Nanobody design against V-type ATP synthase subunit F

The target was V-type ATP synthase subunit F from Bacillota, possibly a single domain of it: MKFFVLSDKPDVYLGMRLAGMDGAVVENRTEALDKIREIVAAKEVGILLITGELMDQCEPELTAIRRDNRLPVMTRISDRSGESATKGLERYVHESLGINL

The starting nanobody, numbered sequentially along the chain like the target: QVQLQESGGGLVQAGGSLRLSCAASGRSSSAKLMGWFRQAPGKEREFVTAITRIRGTTNYADSVKGRFTISRDNAKNTAYLQMNSLKPEDTAVYYCAGVGPPPGSPYRQELYWGQGTQVTVSS

Predicted complex (target, then binder):
């Protein structure tokens, strides 16, 4: 199972990359939706983690994409910054999804 | 692919200032994200700051807010870190980080690191 983090928050992206998770940083809704469509089409990602503000910006298109594709599972994650946010994210993924990173 | 070269490190007295530079070069030198991490002896590498290419969105670690300022010159593919009011606890190796697309994968981005530059703040 492959994880991928998508965020417009540099510290979230970088923190998750240091924890070993693949990902991409984007700066706006258009880039985010293009990236999401690429990720869906590649069929390599099982769980896509998206920071909440960015996820909200991608609606309503994101709902349609999720309806039409069973994978990846798209999960909202915190927009919190810094090392504490990164470690909280890792704990959240483990506790809420039952998956070790 | 992408090469990062830091410069500007050195020895400075507490209260002083330094300016670090990080020049990105190589196959894809238009880094989507550039930033700085630091690592003191016996400690984990910690996030300092980062800046995005298009919007210039910045984030700062709480420990450096108000003292450090990141900027970038996209024409030169160079990021700068202005460090003011330096404290002995800022002593660390400062690593430049950059993010850009790897060859052959349309959706992925790679994280690249510089070799690091030593910053030493004496009391």
């Amino acid at each position: 199972m492959k994880f991928f983090v998508l965020s417009d928050k540099p510290d979230v992206y970088l923190g998750m990359r240091l924890a070993g998770m693949d990902g991409a940083v984007v700066e706006n809704r258009t880039e985010a939706l293009d990236k999401i469509r690429e990720i869906v089409a590649a069929k390599e990602v099982g769980i896509l983690l998206i920071t909440g503000e960015l996820m909200d910006q991608c609606e309503p298109e994101l709902t349609a994409i999720r309806r039409d594709n069973r994978l990846p599972v798209m999960t909202r994650i915190s927009d919190r910054s810094g090392e504490s946010a990164t470690k909280g994210l890792e704990r959240y993924v483990h506790e809420s999804l039952g998956i070790n990173l | 692919q992408v090469q990062l070269q830091e410069s500007g490190g050195g020895l400075v007295q507490a209260g002083g200032s330094l300016r670090l530079s990080c020049a990105a070069s190589g196959r894809s030198s238009s880094a989507k994200l550039m930033g700085w991490f630091r690592q003191a002896p016996g400690k984990e590498r910690e996030f300092v700051t980062a800046i995005t290419r298009i919007r210039g969105t910045t984030n700062y670690a709480d420990s450096v807010k108000g003292r450090f300022t990141i900027s970038r010159d996209n024409a030169k593919n160079t990021a700068y870190l202005q460090m003011n009011s330096l404290k002995p606890e800022d002593t660390a190796v400062y690593y430049c980080a950059g993010v850009g697309p790897p060859p052959g994968s349309p959706y992925r981005q790679e994280l690249y690191w510089g070799q690091g530059t030593q910053v030493t703040v004496s009391s």

All structures and binding outcomes here were computed, and none was measured.

Step 1 made the swaps R53->Y/I54->F/R55->A/N59->Y in the binder's CDR2, and ranked worse than the start. The backbone of the original residues 53 to 55 had hydrogen bonded to target E27. F54 and A55 kept their backbone bonds, but Y53 did not, and A55 lost the arginine's bond to the E27 backbone. Y59 stayed against target P10, exchanging contact with D11 for a bond to the D8 backbone. A looser hold on E27 may have contributed. The starting design was kept.

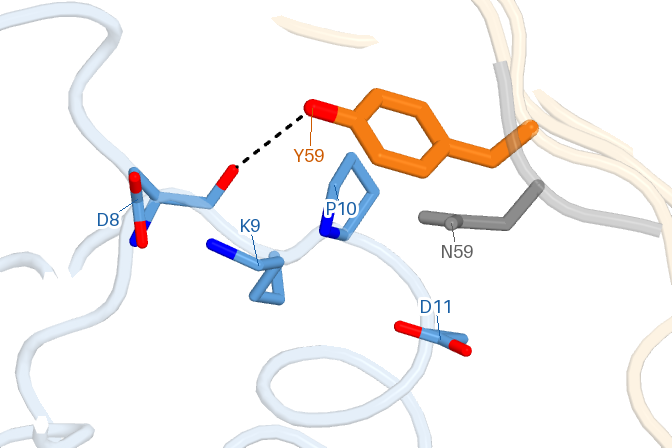
N59->Y beside target D8, P10 and D11, with the old side chain gray, the new one orange and target residues blue. The close-ups each come from a single predicted structure, whose polar contacts are dashed; only those that persist from model to model count as bonds in the text.

Step 2, T52->F/R108->G, was computed to be favorable. In CDR2, T52 had touched and hydrogen bonded to target E27, whereas F52 spread across P10, V25, V26 and E27, a partly nonpolar surface suited to an aromatic ring. In CDR3, R108 had formed a salt bridge with target D22 but sat near the like charge of K2. Glycine removed both interactions. Broader packing or relief of repulsion could explain the gain, and both swaps were carried forward.

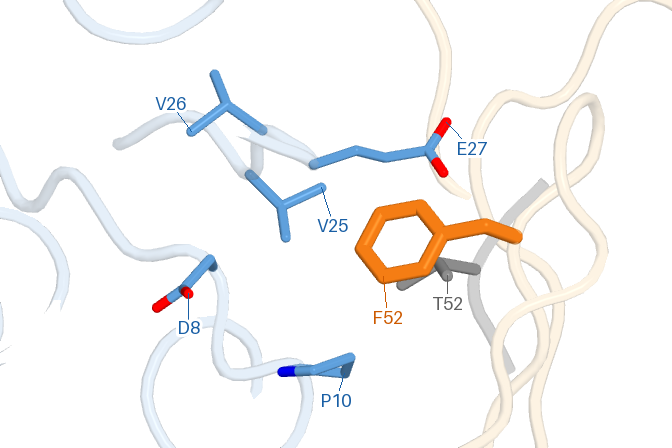
T52->F with target P10, V25, V26 and E27.

With V99->M/Q109->F in CDR3, step 3 was far less likely to bind, by the model. V99 had rested against target Y13, while Q109 had touched A24 and V25 and hydrogen bonded to R17 and the V25 backbone. Phenylalanine has no polar side-chain group for the V25 bond, but the variant could not be placed reliably, so the cause stayed open. The step 2 design remained in place.

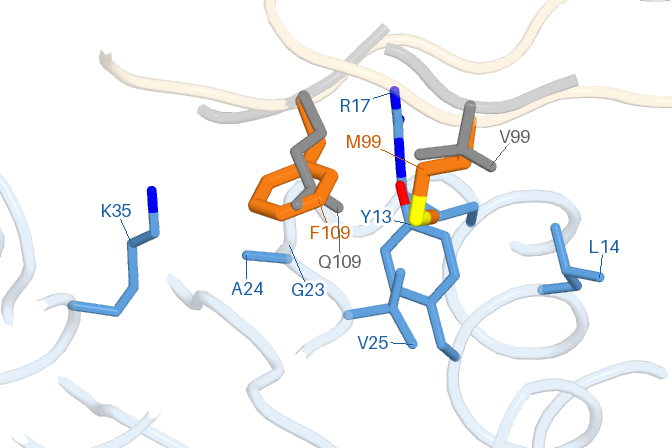
Q109->F and V99->M laid onto the earlier pose, near target Y13, R17, A24 and V25.

Step 4 tried K32->R/F52->W/R55->H/Y107->Q and underperformed in silico. In CDR1, R32 preserved the salt bridges to target E27 and E31 but left V25. W52 no longer reached target V26, and H55 stayed marginal. The clearest change was in CDR3, where Y107 had lain against target F4, I39, A42 and E44 and hydrogen bonded to K2, K35 and E44. Q107 made no lasting contact, plausibly because an amide suits that largely hydrophobic patch poorly. The swaps were dropped.

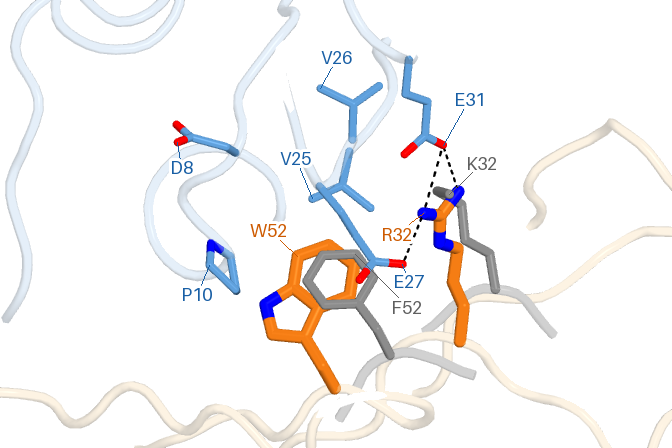
F52->W and K32->R with target P10, V25, E27 and E31.

The CDR3 pair Y107->M/L111->F, in step 5, ranked far worse than the best design so far. M107 occupied the tyrosine's patch and added target V45, while giving up the bonds to target K2 and E44. F111 met target L14 and R17 just as leucine had. These modest changes did not account for so large a drop, and neither swap was kept.

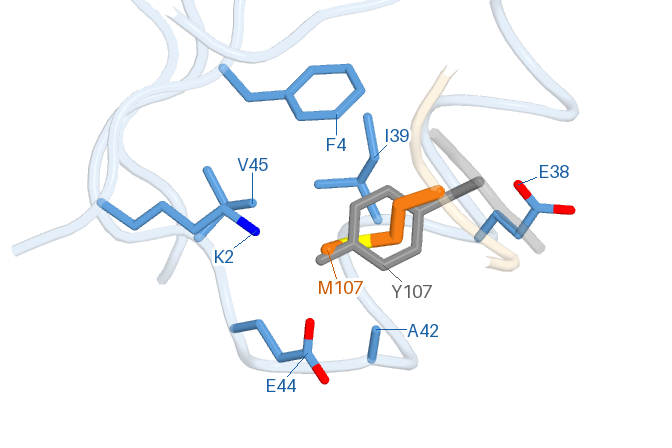
Y107->M among target F4, I39, A42, E44 and V45.

Step 6 changed CDR3 by V99->I/P106->K/Q109->L/L111->Q, which was predicted to be severely damaging. No dependable complex emerged. P106 had only grazed the target, but leucine at 109 removed the polar group that bonded to the target V25 backbone, and glutamine at 111 put a polar group where leucine had met target L14. Either could have hurt, and the set was discarded.

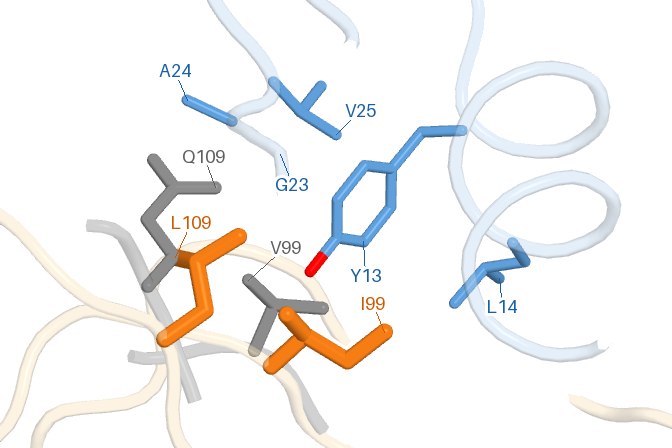
Q109->L and V99->I near target Y13, A24 and V25.

L33->I/P106->T/Y107->F, step 7, was computed to be strongly unfavorable. In CDR1, I33 kept target P10 and V25 and added L14, while T106 held no contact. F107 stayed in the hydrophobic patch, but without a hydroxyl it lost the bonds to target K2 and E44. Elsewhere, binder F52 left target V26 and binder E44 gained a salt bridge to target K87. This mix offered no clear explanation, and the step 2 design stood.

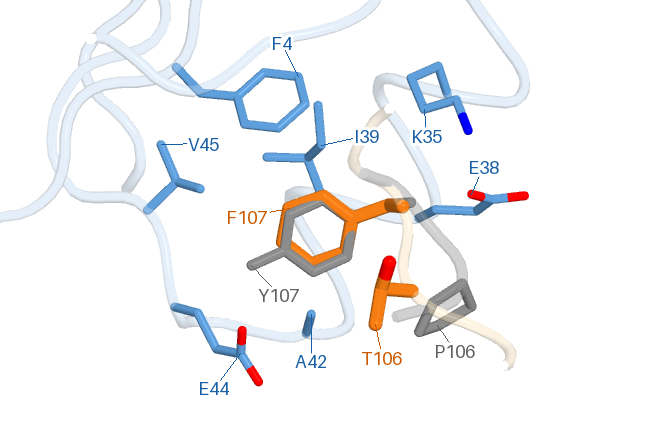
Y107->F and P106->T with target F4, K35, I39, A42 and E44.

Step 8, K32->T/T57->I, underperformed by a wide margin in silico. K32 had leaned on target V25 and paired with E27 and E31, whereas the short, neutral threonine only brushed V25. Position 57 in CDR2 was peripheral with either residue. Losing the lysine's reach and charge was the likelier cause, though it was not tested alone. Both swaps were set aside.

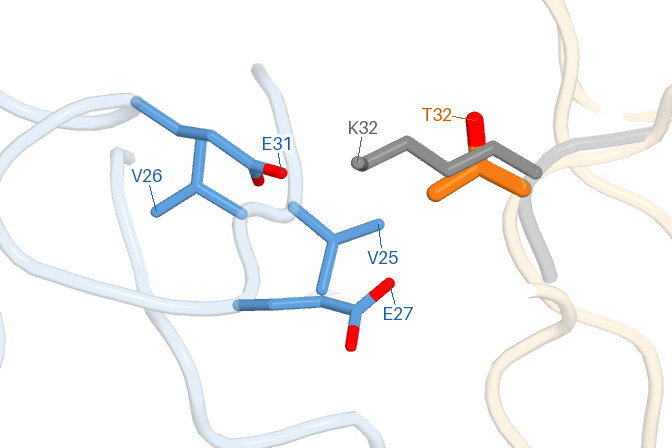
K32->T beside target V25, E27 and E31.

Step 9 combined F52->G/I54->A/Y107->H/Q109->L and ranked far worse. The model gave no trustworthy arrangement, so new contacts could not be read. I54 had been at the fringe, but the other swaps removed the ring covering target P10 and V25, put a more polar ring at the F4 and I39 patch, and again made 109 nonpolar. None was carried forward.

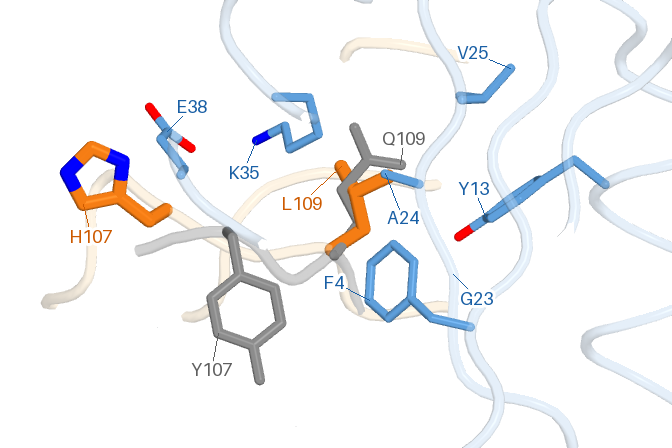
Y107->H and Q109->L laid onto the earlier pose, near target F4, A24, V25 and K35.

After P106->S/Q109->D/L111->I in step 10, the nanobody was more likely to bind, by the model. S106 was as peripheral as proline, and I111 kept target L14 and R17. D109 retained contact with target A24 and the bond to the V25 backbone, while its own backbone bonded to Y13 and G23 in place of R17. A short polar side chain may have let the loop settle against the target strand. Binder K32 exchanged its salt bridges for a bond to the V25 backbone, so those bridges were evidently dispensable. Credit could not be divided among the swaps, and this became the best design so far.

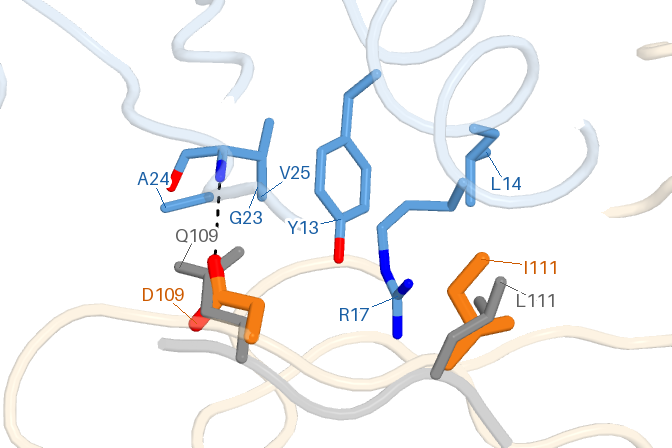
Q109->D and L111->I with target Y13, L14, R17, G23 and V25.

Step 11, F52->S/D109->Q/I111->L, was predicted to be highly damaging. S52 hydrogen bonded to target E27 but left P10, V25 and V26 uncovered. Q109 kept the G23 and V25 bonds, L111 touched R17 but no longer L14, and binder K32 returned to its salt bridges. Since Q109 and L111 had both been present in step 2, the missing ring was a reasonable suspect, although undoing the step 10 swaps may also have mattered. The step 10 design was retained.

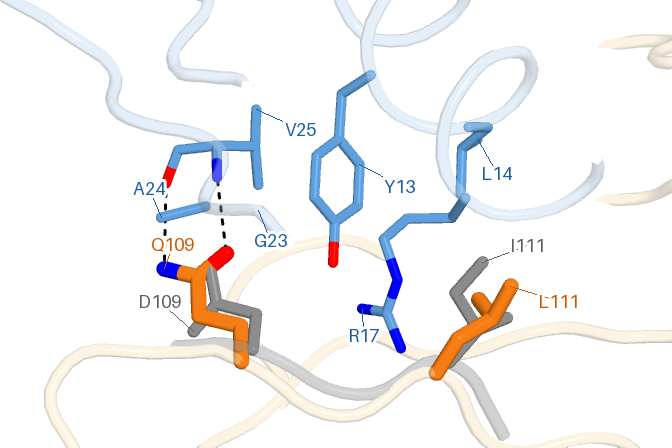
D109->Q and I111->L with target L14, R17, G23 and V25.

For step 12, K32->L/A50->W/N59->K/S106->Y, the ranking was far worse. L32 lost the lysine's hold on target V25. In CDR2, W50 met target P10 as alanine had, and K59 left P10 for a salt bridge with D11, while Y106 bonded to target D22. The pose shifted, and framework residues F37 and F47 lost target L18 and P10 respectively. The larger side chains may have displaced the binder, and the variant was dropped.

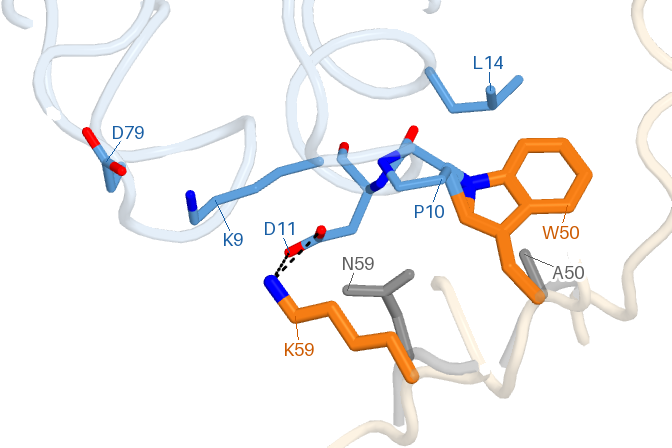
N59->K and A50->W with target P10, D11 and L14.

Step 13 introduced R55->N/S106->D/D109->T/I111->R and was computed to be very unfavorable. R55 had rested on target E27 and D109 had anchored CDR3 to the strand, but what their replacements did was unclear because the predicted complex was unreliable. Arginine at 111 would bring a positive charge toward target L14 and R17, a plausible mismatch. The best design so far was unchanged.

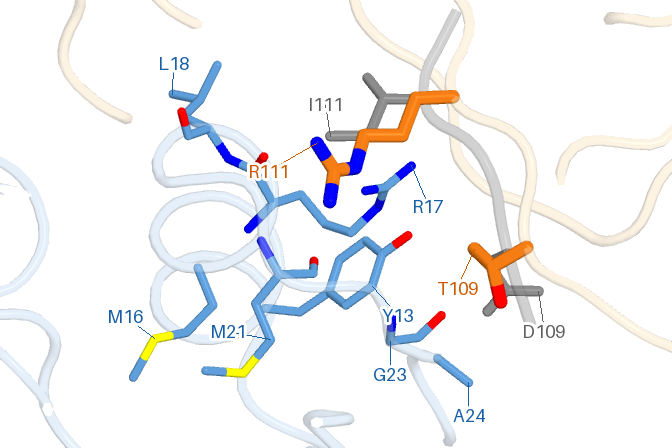
D109->T and I111->R laid onto the earlier pose, near target Y13, R17, G23 and A24.

The swaps A50->S/R55->L/S106->G/D109->Y left step 14 much less likely to bind, by the model. S50 and L55 drew back from target P10 and E27, and G106 made no stable contact. Y109 kept the backbone pairing with target G23 and lay against A24 and V25, but lost the bond to the V25 backbone, as did binder K32. Packing there apparently did not make up for the combined losses, and the swaps were rejected.

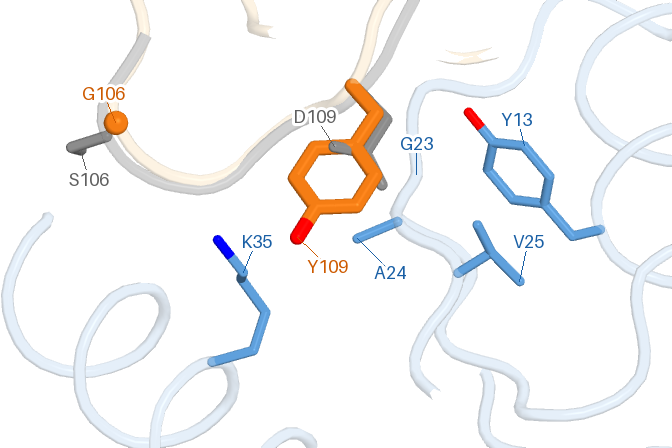
D109->Y and S106->G with target G23, A24, V25 and K35.

Step 15, S28->T/R55->S/T58->A/Y107->L, outperformed the best design so far in silico. Positions 28 in CDR1 and 58 in CDR2 stayed off the target. S55 hydrogen bonded to target E27, which arginine had merely rested against. L107 lay against target F4, E38, I39, A42 and E44 and kept its backbone bond to K35, so the tyrosine's bonds to K2 and E44 were not essential. Binder D109 also gained a backbone bond to target R17. Leucine's fit or the serine's bond may have helped, and all four swaps were carried forward.

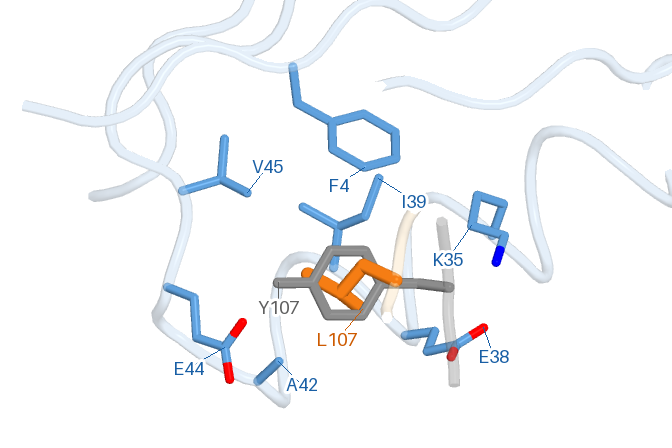
Y107->L among target F4, E38, I39, A42 and E44.

Step 16, L33->S/F52->W/G108->K/D109->E, ranked far worse, and the model could not settle on a complex. The swaps removed the leucine against target P10 and L14, enlarged the ring at 52, restored a positive charge at 108 and lengthened the side chain bonded to the target V25 backbone. Their effects could not be separated, and none was kept.

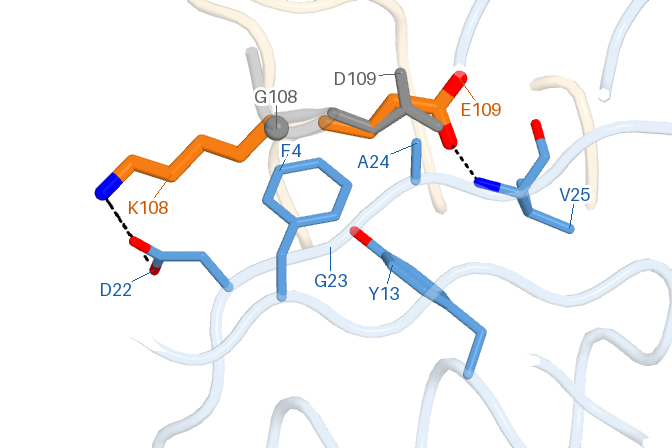
D109->E and G108->K near target F4, D22, G23 and V25.

The best design overall came from step 15 and ranked far better than the start, with a confidently predicted interface: QVQLQESGGGLVQAGGSLRLSCAASGRTSSAKLMGWFRQAPGKEREFVTAIFRISGTANYADSVKGRFTISRDNAKNTAYLQMNSLKPEDTAVYYCAGVGPPPGSSLGDEIYWGQGTQVTVSS

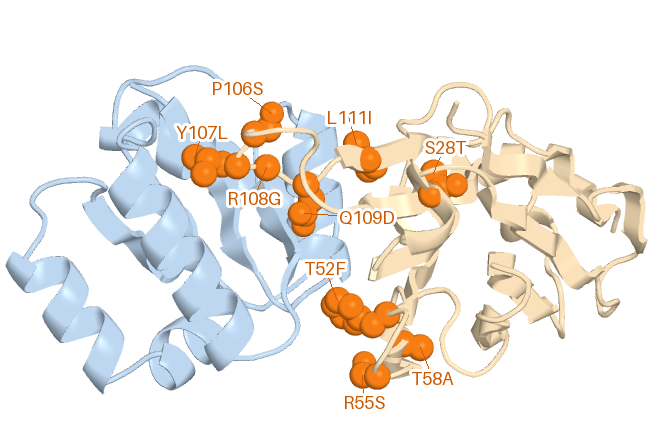
The whole final complex, with the target pale blue, the binder pale orange and side chains that differ from the start as orange spheres.

Taken together, the predictions favored nonpolar cover of the target's P10, Y13, L14 and L18, supplied by binder L33, A50, V99 and I111 and framework F37, F47 and W113. They favored phenylalanine at binder 52, spanning target P10, V25 and E27, and leucine at 107 in the patch around target F4, I39 and A42. Hydrophobicity alone was no guarantee, since variants with methionine or phenylalanine at 107 fared badly. The favored polar contacts ran from binder D109 to the backbone of target G23 and V25, from K32 to the V25 backbone, and from S55 to E27, with glycine at 108 and a salt bridge from framework D62 to target R80.

The predictions disfavored variants with hydrophobic residues at 109, polar residues at 107 or 111, very small residues or tryptophan at 52, or an uncharged residue at 32, and extra salt bridges did not rescue them. Every swap was tested alongside others, so these preferences remained inferences about combinations.